User: What chemical problem does this site on a bacterial XRE family transcriptional regulator pose for a nanobody?

Advisor: The surface is mostly helical, with alanines and methionines set among lysines, an arginine, acids and amides. A binder has to cover the nonpolar parts while leaving the charged and polar groups with partners or access to water.

User: Here is the target: MNMKVFFRNLIQRCTMTVNDAVAKRIAKLLAEKNMTQYRLEQLSGIQHGHMQWIMSGKSKTVTLSTVMMIAHGFGMTVLEFLNDDSFLYENLDVE

And the starting nanobody: EVQLVESGGGLVQAGGSLRLSCVASGIFKLDGVAAWYRQPPGNERDWVATIRDGRTNYADSVKGRFTVSRDNAKNTLYLQMNSLEPEDTATYYCWDVDSNIWGQGTLVTVSS

A model of the two together, with the target as the first chain:
Amino acid sequence: MNMKVFFRNLIQRCTMTVNDAVAKRIAKLLAEKNMTQYRLEQLSGIQHGHMQWIMSGKSKTVTLSTVMMIAHGFGMTVLEFLNDDSFLYENLDVE
Amino acid sequence: EVQLVESGGGLVQAGGSLRLSCVASGIFKLDGVAAWYRQPPGNERDWVATIRDGRTNYADSVKGRFTVSRDNAKNTLYLQMNSLEPEDTATYYCWDVDSNIWGQGTLVTVSS
């Protein structure tokens, strides 16, 4: 038995899309900053429907320009936004 | 298998109240960042409320009417919905953000 596969099956959160990682990061930052999703939409310039699409996981990926807009909405650089364990290769399904 | 299970949905008249529950199963602890979302018929999932360390945030459309809370001893997240309106009709989902696990949803129908 492959131990990495065994642990992944035991901990379901080890397989998420790039979009899901972005959505997770957004939700955590909104909570940490005590900030509404609507406020982020205003500050980032992301349309409400597009934010709904991201947060609901309808896509598997998100463009870098969209990530840069989101990071800007939080007052962060894109590097600061991506500095989270959700973006580690072993936590993503990039195929 | 770790699951989140929503319950408490149903049919209610406008102006009424419902309390939704979201229970985590297994050794999984629902004690981090968690949220409620809802999907109205024919529409996309939309954010309702978020809770972290007792701090809460709400969508403008539900602020003052809905309250999210958590009972860590019961490993349960709640959504108290008061002054319900027909526009609140949706399938309600809980999301444990830290583990990226969604529940299966519970249907709330608000009739006039």

How do they meet?

Advisor: All structures and outcomes here come from a prediction model, so real binding may differ. Numbering runs sequentially along each chain, without an antibody scheme.

In the binder's CDR3, Trp95 lies against target Ala23, Lys24, Ala27 and Met55, Val97 sits alongside it, and Asp98 forms a salt bridge with target Lys28. Binder Val33 and Arg52 cover target Ala31, while framework residues Tyr37, Glu44 and Trp47 extend the interface.

User: Would changing binder Ser99 to Asp strengthen its grip on the target?

Advisor: Yes, it is predicted to strengthen binding, and this mutant becomes the baseline for further mutations. Neither side chain at this CDR3 position holds a steady target contact, so contacts don't explain the gain. Added negative charge may suit the target's nearby basic residues.

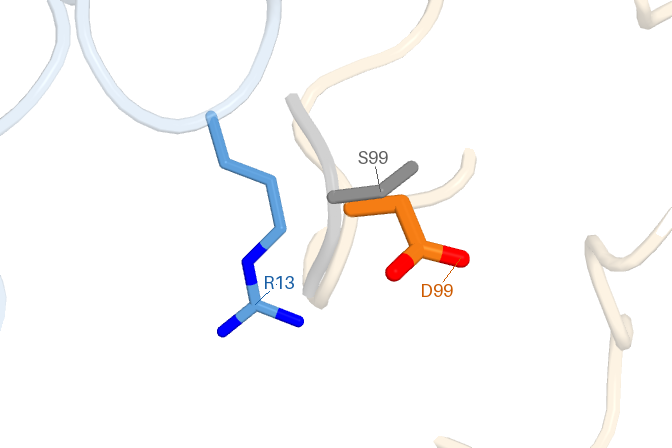
Ser99 to Asp is shown with target Arg13, with the old side chain gray, the new one orange and the target blue. The close-ups each come from a single predicted structure, whose polar contacts are dashed; the description keeps to bonds found in a majority of the models.

User: I'm tempted to drop Arg52 to Lys with Ile101 to Phe. Would I miss a better binder?

Advisor: No, drop it; predicted binding declines sharply. In the baseline, CDR2 Arg52 rests on target Ala31 and Glu32, and CDR3 Ile101 grazes target Gln12. The mutant cannot be placed reliably on the target, and either mutation could be responsible.

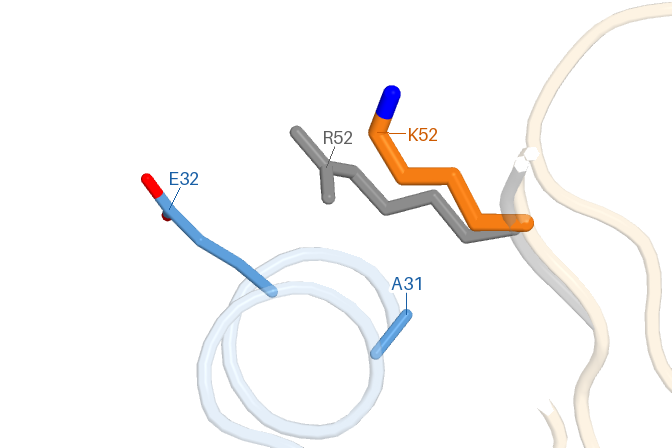
Arg52 to Lys is overlaid on the baseline pose beside target Ala31 and Glu32.

User: Is the Arg55 to Thr mutant predicted to bind more strongly?

Advisor: No, it appears comparable, so the baseline keeps Arg55. This CDR2 arginine only brushes the target from Ala31 through Asn34, and threonine retains a light touch on Asn34. Those glancing contacts seem to contribute little.

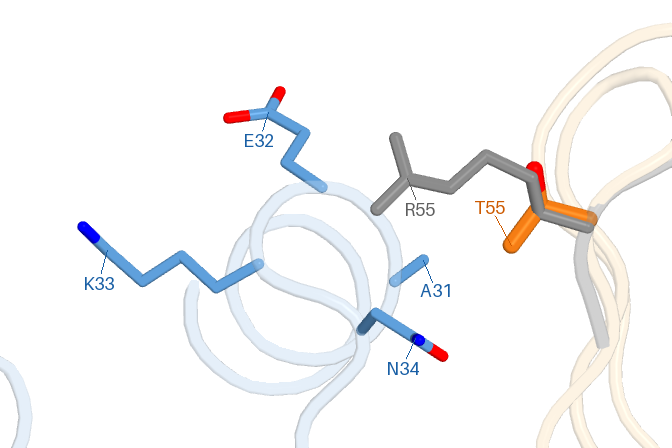
Arg55 to Thr is shown with target Ala31, Glu32, Lys33 and Asn34.

User: Would Thr50 to Ser with Ile101 to Ser tighten the grip?

Advisor: No, the modelled grip is far weaker, with no dependable bound arrangement. CDR2 Thr50 only skims target Ala31, as binder Ile101 does target Gln12, which hardly explains such a loss. The larger side chains may help support the nanobody's own loops.

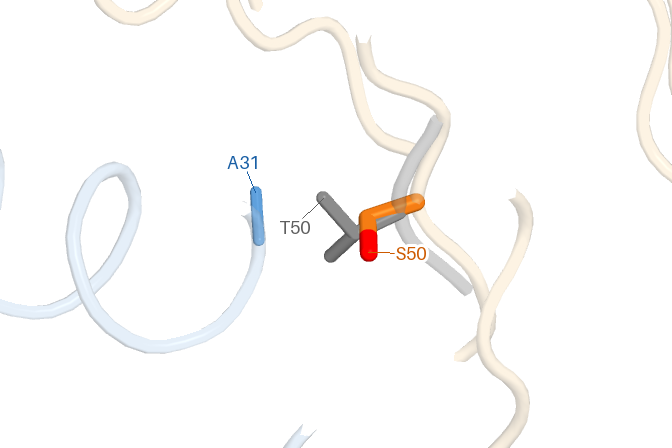
Thr50 to Ser is overlaid on the baseline pose beside target Ala31.

User: Would skipping Phe28 to Ile with Val33 to Phe mean missing a better binder?

Advisor: No, binding is expected to fall steeply. Both sit in CDR1, where Phe28 grazes target Gln12 and Val33 presses against target Ala31. The mutant's placement is uncertain. A phenyl ring at position 33 might crowd the target helix, though the pair doesn't isolate that effect.

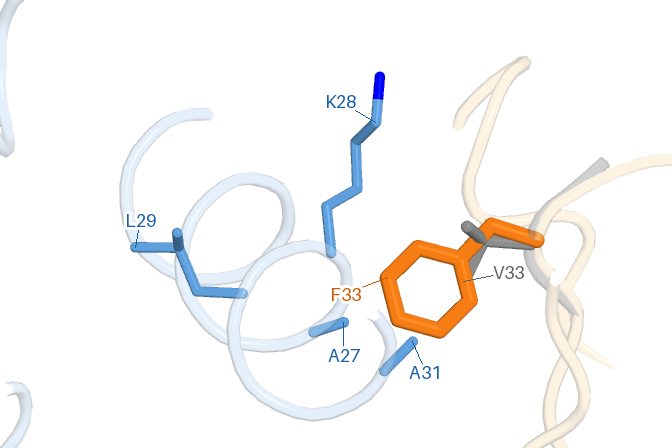
Val33 to Phe is overlaid on the baseline pose with target Ala27, Lys28, Leu29 and Ala31.

User: Is the mutant with Leu30 to Glu and Arg52 to Leu predicted to bind more strongly?

Advisor: Yes, it is predicted to bind far more strongly, and both mutations enter the baseline. Binder Leu52 covers target Ala31 and Glu32 as arginine did, while CDR1 position 30 has no steady contact before or after. The gain comes even though binder Tyr37 loses its packing against target Met55 and binder Asn57 loses its hydrogen bond to target Asn34.

Leucine may cover the alanine's methyl group without the cost of partly burying a charge, and Glu30 may favor the basic target from a distance. Neither can take the credit alone.

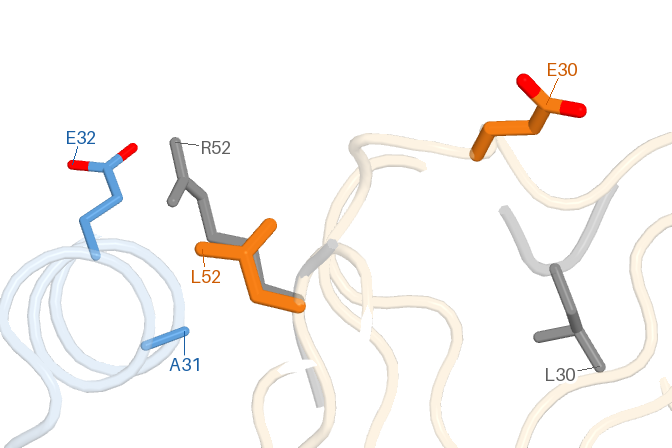
Arg52 to Leu and Leu30 to Glu are shown with target Ala31 and Glu32.

User: Would Asn100 to Ile strengthen the binder's hold?

Advisor: No, it greatly weakens the predicted hold. CDR3 Asn100 lies against target Met16. Isoleucine keeps that contact and adds target Lys24, while binder Asn57 gains a hydrogen bond to the backbone of target Met35. These additions don't explain the decline. Perhaps a branched, nonpolar residue suits the loop's shape or its charged surroundings poorly.

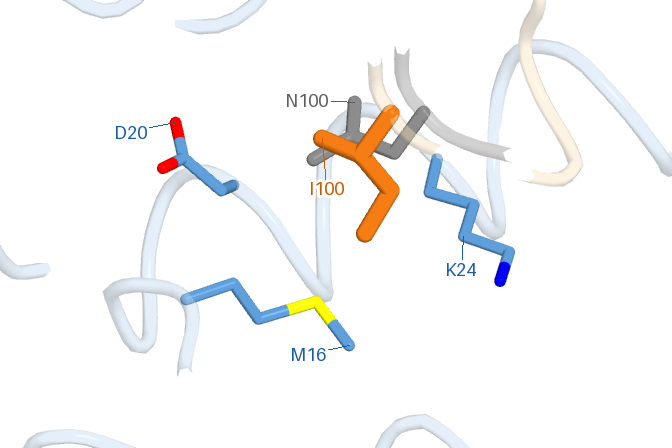
Asn100 to Ile is shown with target Met16, Asp20 and Lys24.

User: I'm tempted to drop the mutant combining Phe28 to Leu, Lys29 to Leu, Gly32 to Asn and Arg55 to Thr. Would I miss a better binder?

Advisor: Yes, keep it; it is predicted to bind better, and all four mutations join the baseline. In CDR1, Gly32 had no steady contact, whereas Asn32 hydrogen bonds to target Lys4 and Arg8. Binder Leu28 now brushes that lysine, the backbone of Glu30 hydrogen bonds to it, and position 29 still has no lasting partner.

In CDR2, Arg55 had come to hydrogen bond with the backbone of target Ala31 and Glu32; Thr55 instead rests against target Asn34. Binder Tyr37 and Asn57 recover their lost contacts. Asn32 is a plausible contributor, since its amide oxygen can accept hydrogen bonds from basic side chains, but its effect isn't isolated.

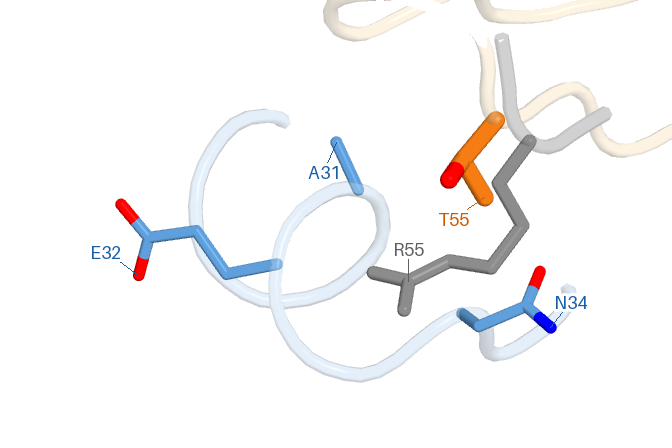
Arg55 to Thr is shown with target Ala31, Glu32 and Asn34.

User: Is stronger binding predicted for Asn32 to Trp, Thr56 to Asn, Trp95 to Val and Asp98 to His together?

Advisor: No, computed binding is far weaker, and no reliable complex emerges. In this baseline, binder Asp98 forms salt bridges with target Arg8 and Lys28, and its backbone hydrogen bonds to target Arg8, Gln12 and Lys24. Histidine removes the negative charge, Val95 offers much less surface than tryptophan, and Trp32 lacks asparagine's amide. CDR2 Thr56 only skims target Asn34. Several losses could be adding up.

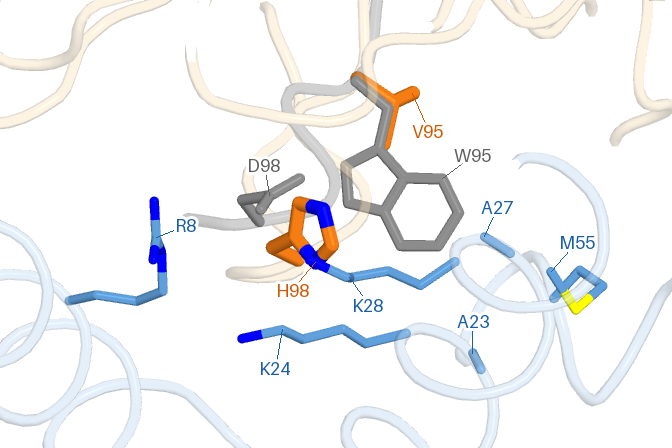
Asp98 to His and Trp95 to Val are overlaid on the baseline pose with target Arg8, Ala23, Lys24, Ala27, Lys28 and Met55.

User: Would Val97 to Asp strengthen the grip?

Advisor: No, the predicted grip is much weaker, and the binder has no clear placement. Binder Val97 nestles against target Lys24, Ala27 and Lys28. Two lysines might seem to invite an acid, but their charges sit at the ends of long hydrocarbon stems. Valine probably covers those stems and the alanine, where a carboxylate would be costly to bury.

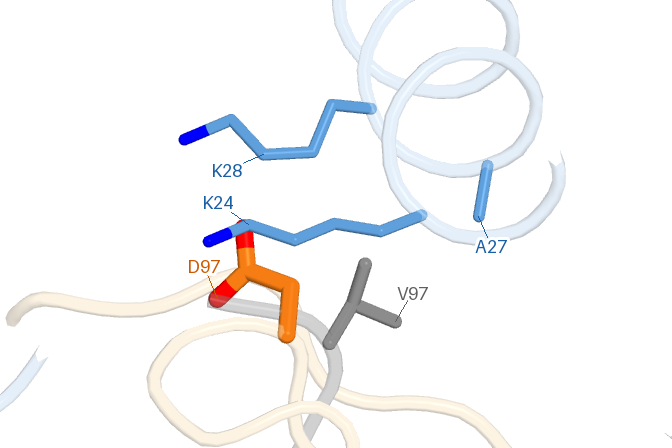
Val97 to Asp is overlaid on the baseline pose with target Lys24, Ala27 and Lys28.

User: If I leave out Asp53 to Lys with Gly54 to Asp, do I lose a better binder?

Advisor: No, leave it out; modelled binding drops sharply, with no trustworthy pose. Neither original CDR2 residue contacts the target steadily, so contacts offer no explanation. Glycine may permit a turn that the loop needs, or the rearranged charges may be unfavorable.

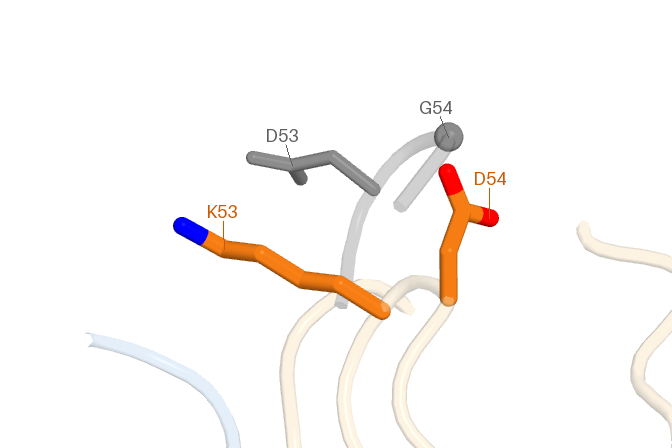
Asp53 to Lys and Gly54 to Asp are shown with no target residue close enough to draw.

User: Is Leu28 to Phe with Trp95 to Thr predicted to bind more strongly?

Advisor: No, the prediction is far weaker binding, with the geometry unresolved. Binder Leu28 only grazes target Lys4, whereas Trp95 spans target Ala23, Lys24, Ala27 and Met55. Earlier baselines accommodated Phe28, so losing the broad indole ring is the likelier cause, though it isn't tested alone.

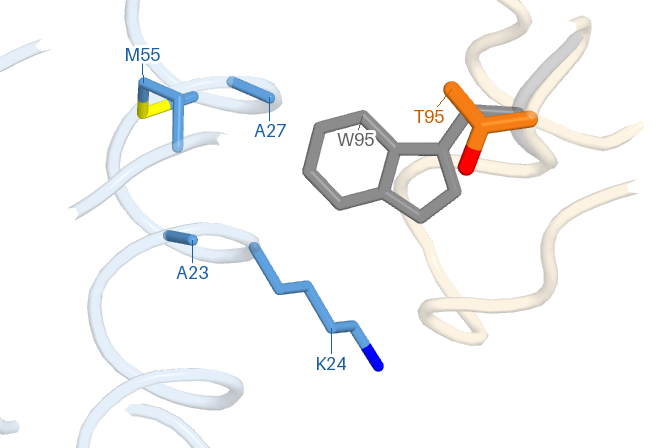
Trp95 to Thr is overlaid on the baseline pose with target Ala23, Lys24, Ala27 and Met55.

User: Would Leu52 to Ile improve the hold on the target?

Advisor: No, it is expected to weaken the hold greatly. Leucine sits against target Ala31 and Glu32, while the isoleucine mutant finds no convincing fit. The two have the same size and similar hydrophobicity, which points to shape: isoleucine branches next to the backbone and may disturb the packing or the loop.

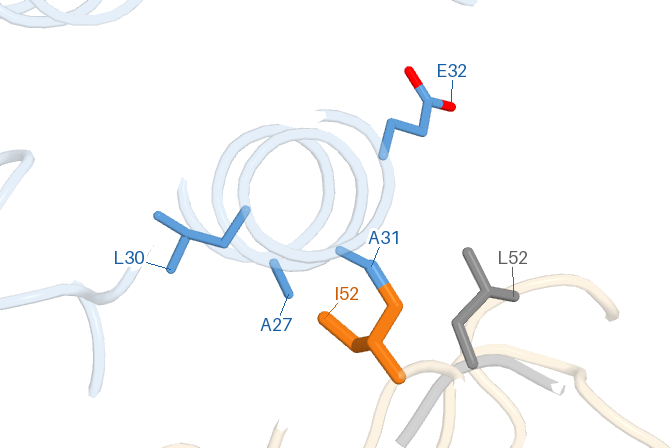
Leu52 to Ile is shown with target Ala27, Leu30, Ala31 and Glu32.

User: I'm inclined to drop Leu52 to Trp. Would that mean missing a better binder?

Advisor: No, predicted binding declines steeply, and the mutant's contacts can't be assigned with confidence. A rigid indole may be too bulky against target Ala31 and Glu32, where leucine fits and the long but flexible arginine was accommodated.

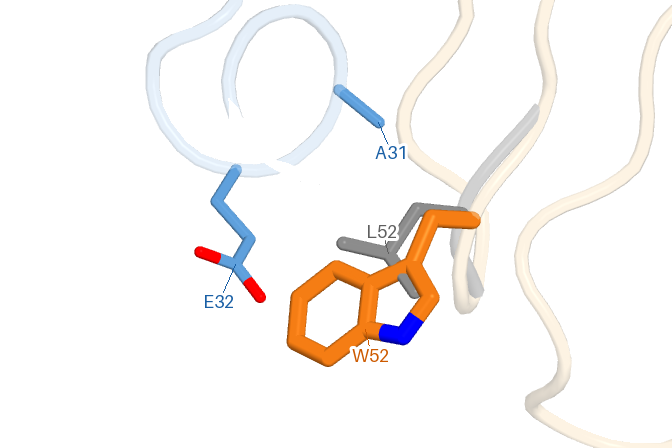
Leu52 to Trp is overlaid on the baseline pose beside target Ala31 and Glu32.

User: Is the mutant with Leu52 to Thr, Thr56 to Leu, Asp98 to Arg and Ile101 to Ser predicted to bind more strongly?

Advisor: No, it is modelled as far weaker, without a settled pose. Binder Arg98 would put positive charge where aspartate pairs with target Arg8 and Lys28, and Thr52 offers less nonpolar surface to target Ala31. Binder Thr56 and Ile101 only brush target Asn34 and Ile11, respectively. Repulsion and poorer packing are both plausible, but can't be separated.

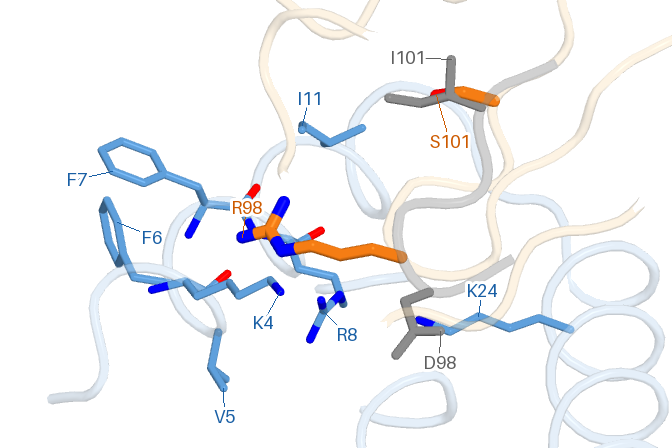
Asp98 to Arg and Ile101 to Ser are overlaid on the baseline pose with target Lys4, Val5, Phe6, Phe7, Arg8, Ile11 and Lys24.

User: Would Thr55 to Val strengthen the grip?

Advisor: No, the computed grip is far weaker. Both side chains rest against target Asn34. Elsewhere, binder Glu44 gains packing against target Lys58, and the backbone of binder Asp98 loses its hydrogen bond to target Gln12. These shifts hardly account for so large a decline. Since arginine and threonine are both tolerated, this position may prefer a polar group.

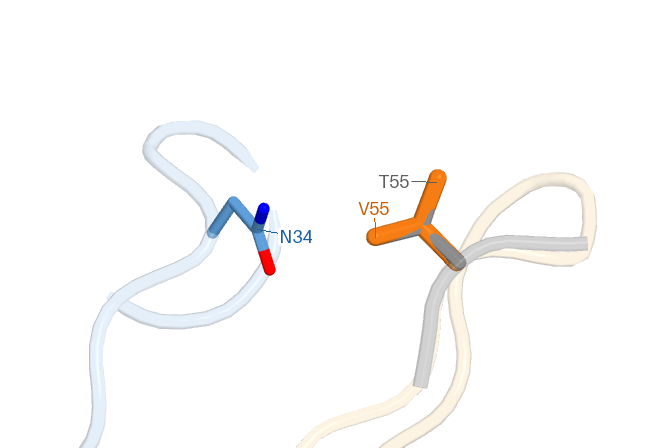
Thr55 to Val is shown beside target Asn34.

User: Which design comes out best overall?

Advisor: The best is the current baseline: EVQLVESGGGLVQAGGSLRLSCVASGILLEDNVAAWYRQPPGNERDWVATILDGTTNYADSVKGRFTVSRDNAKNTLYLQMNSLEPEDTATYYCWDVDDNIWGQGTLVTVSS

It carries Phe28 to Leu, Lys29 to Leu, Leu30 to Glu, Gly32 to Asn, Arg52 to Leu, Arg55 to Thr and Ser99 to Asp. It is predicted to bind far better than the start, with moderate confidence in the interface. In this complex, binder Asp99 forms a salt bridge with target Arg8.

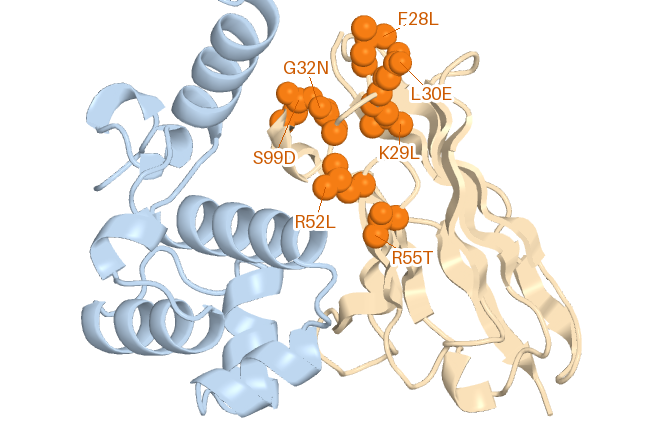
The whole final complex shows the target in pale blue, the binder in pale orange and the side chains that differ from the start as orange spheres.

User: So what does this target want from a binder?

Advisor: The predictions favor closely fitted nonpolar cover along the target helix from Ala23 to Ala31: a broad tryptophan at binder position 95, compact valines at 33 and 97, and leucine at 52. Beside that patch, they favor acids at binder 98 and 99 and an amide at 32, facing the target's basic cluster of Lys4, Arg8 and Lys28. Polar binder residues Thr55, Asn57 and Asn100 line the edges, while framework Tyr37, Glu44, Arg45 and Trp47 add contacts whose importance is untested.

Single mutations argue against an acid at binder 97, isoleucine or tryptophan at 52, valine at 55 and isoleucine at 100. Combined mutations suggest, less firmly, avoiding a small residue at 95, a bulky one at 33, loss of the acid at 98 and changes to Asp53 and Gly54.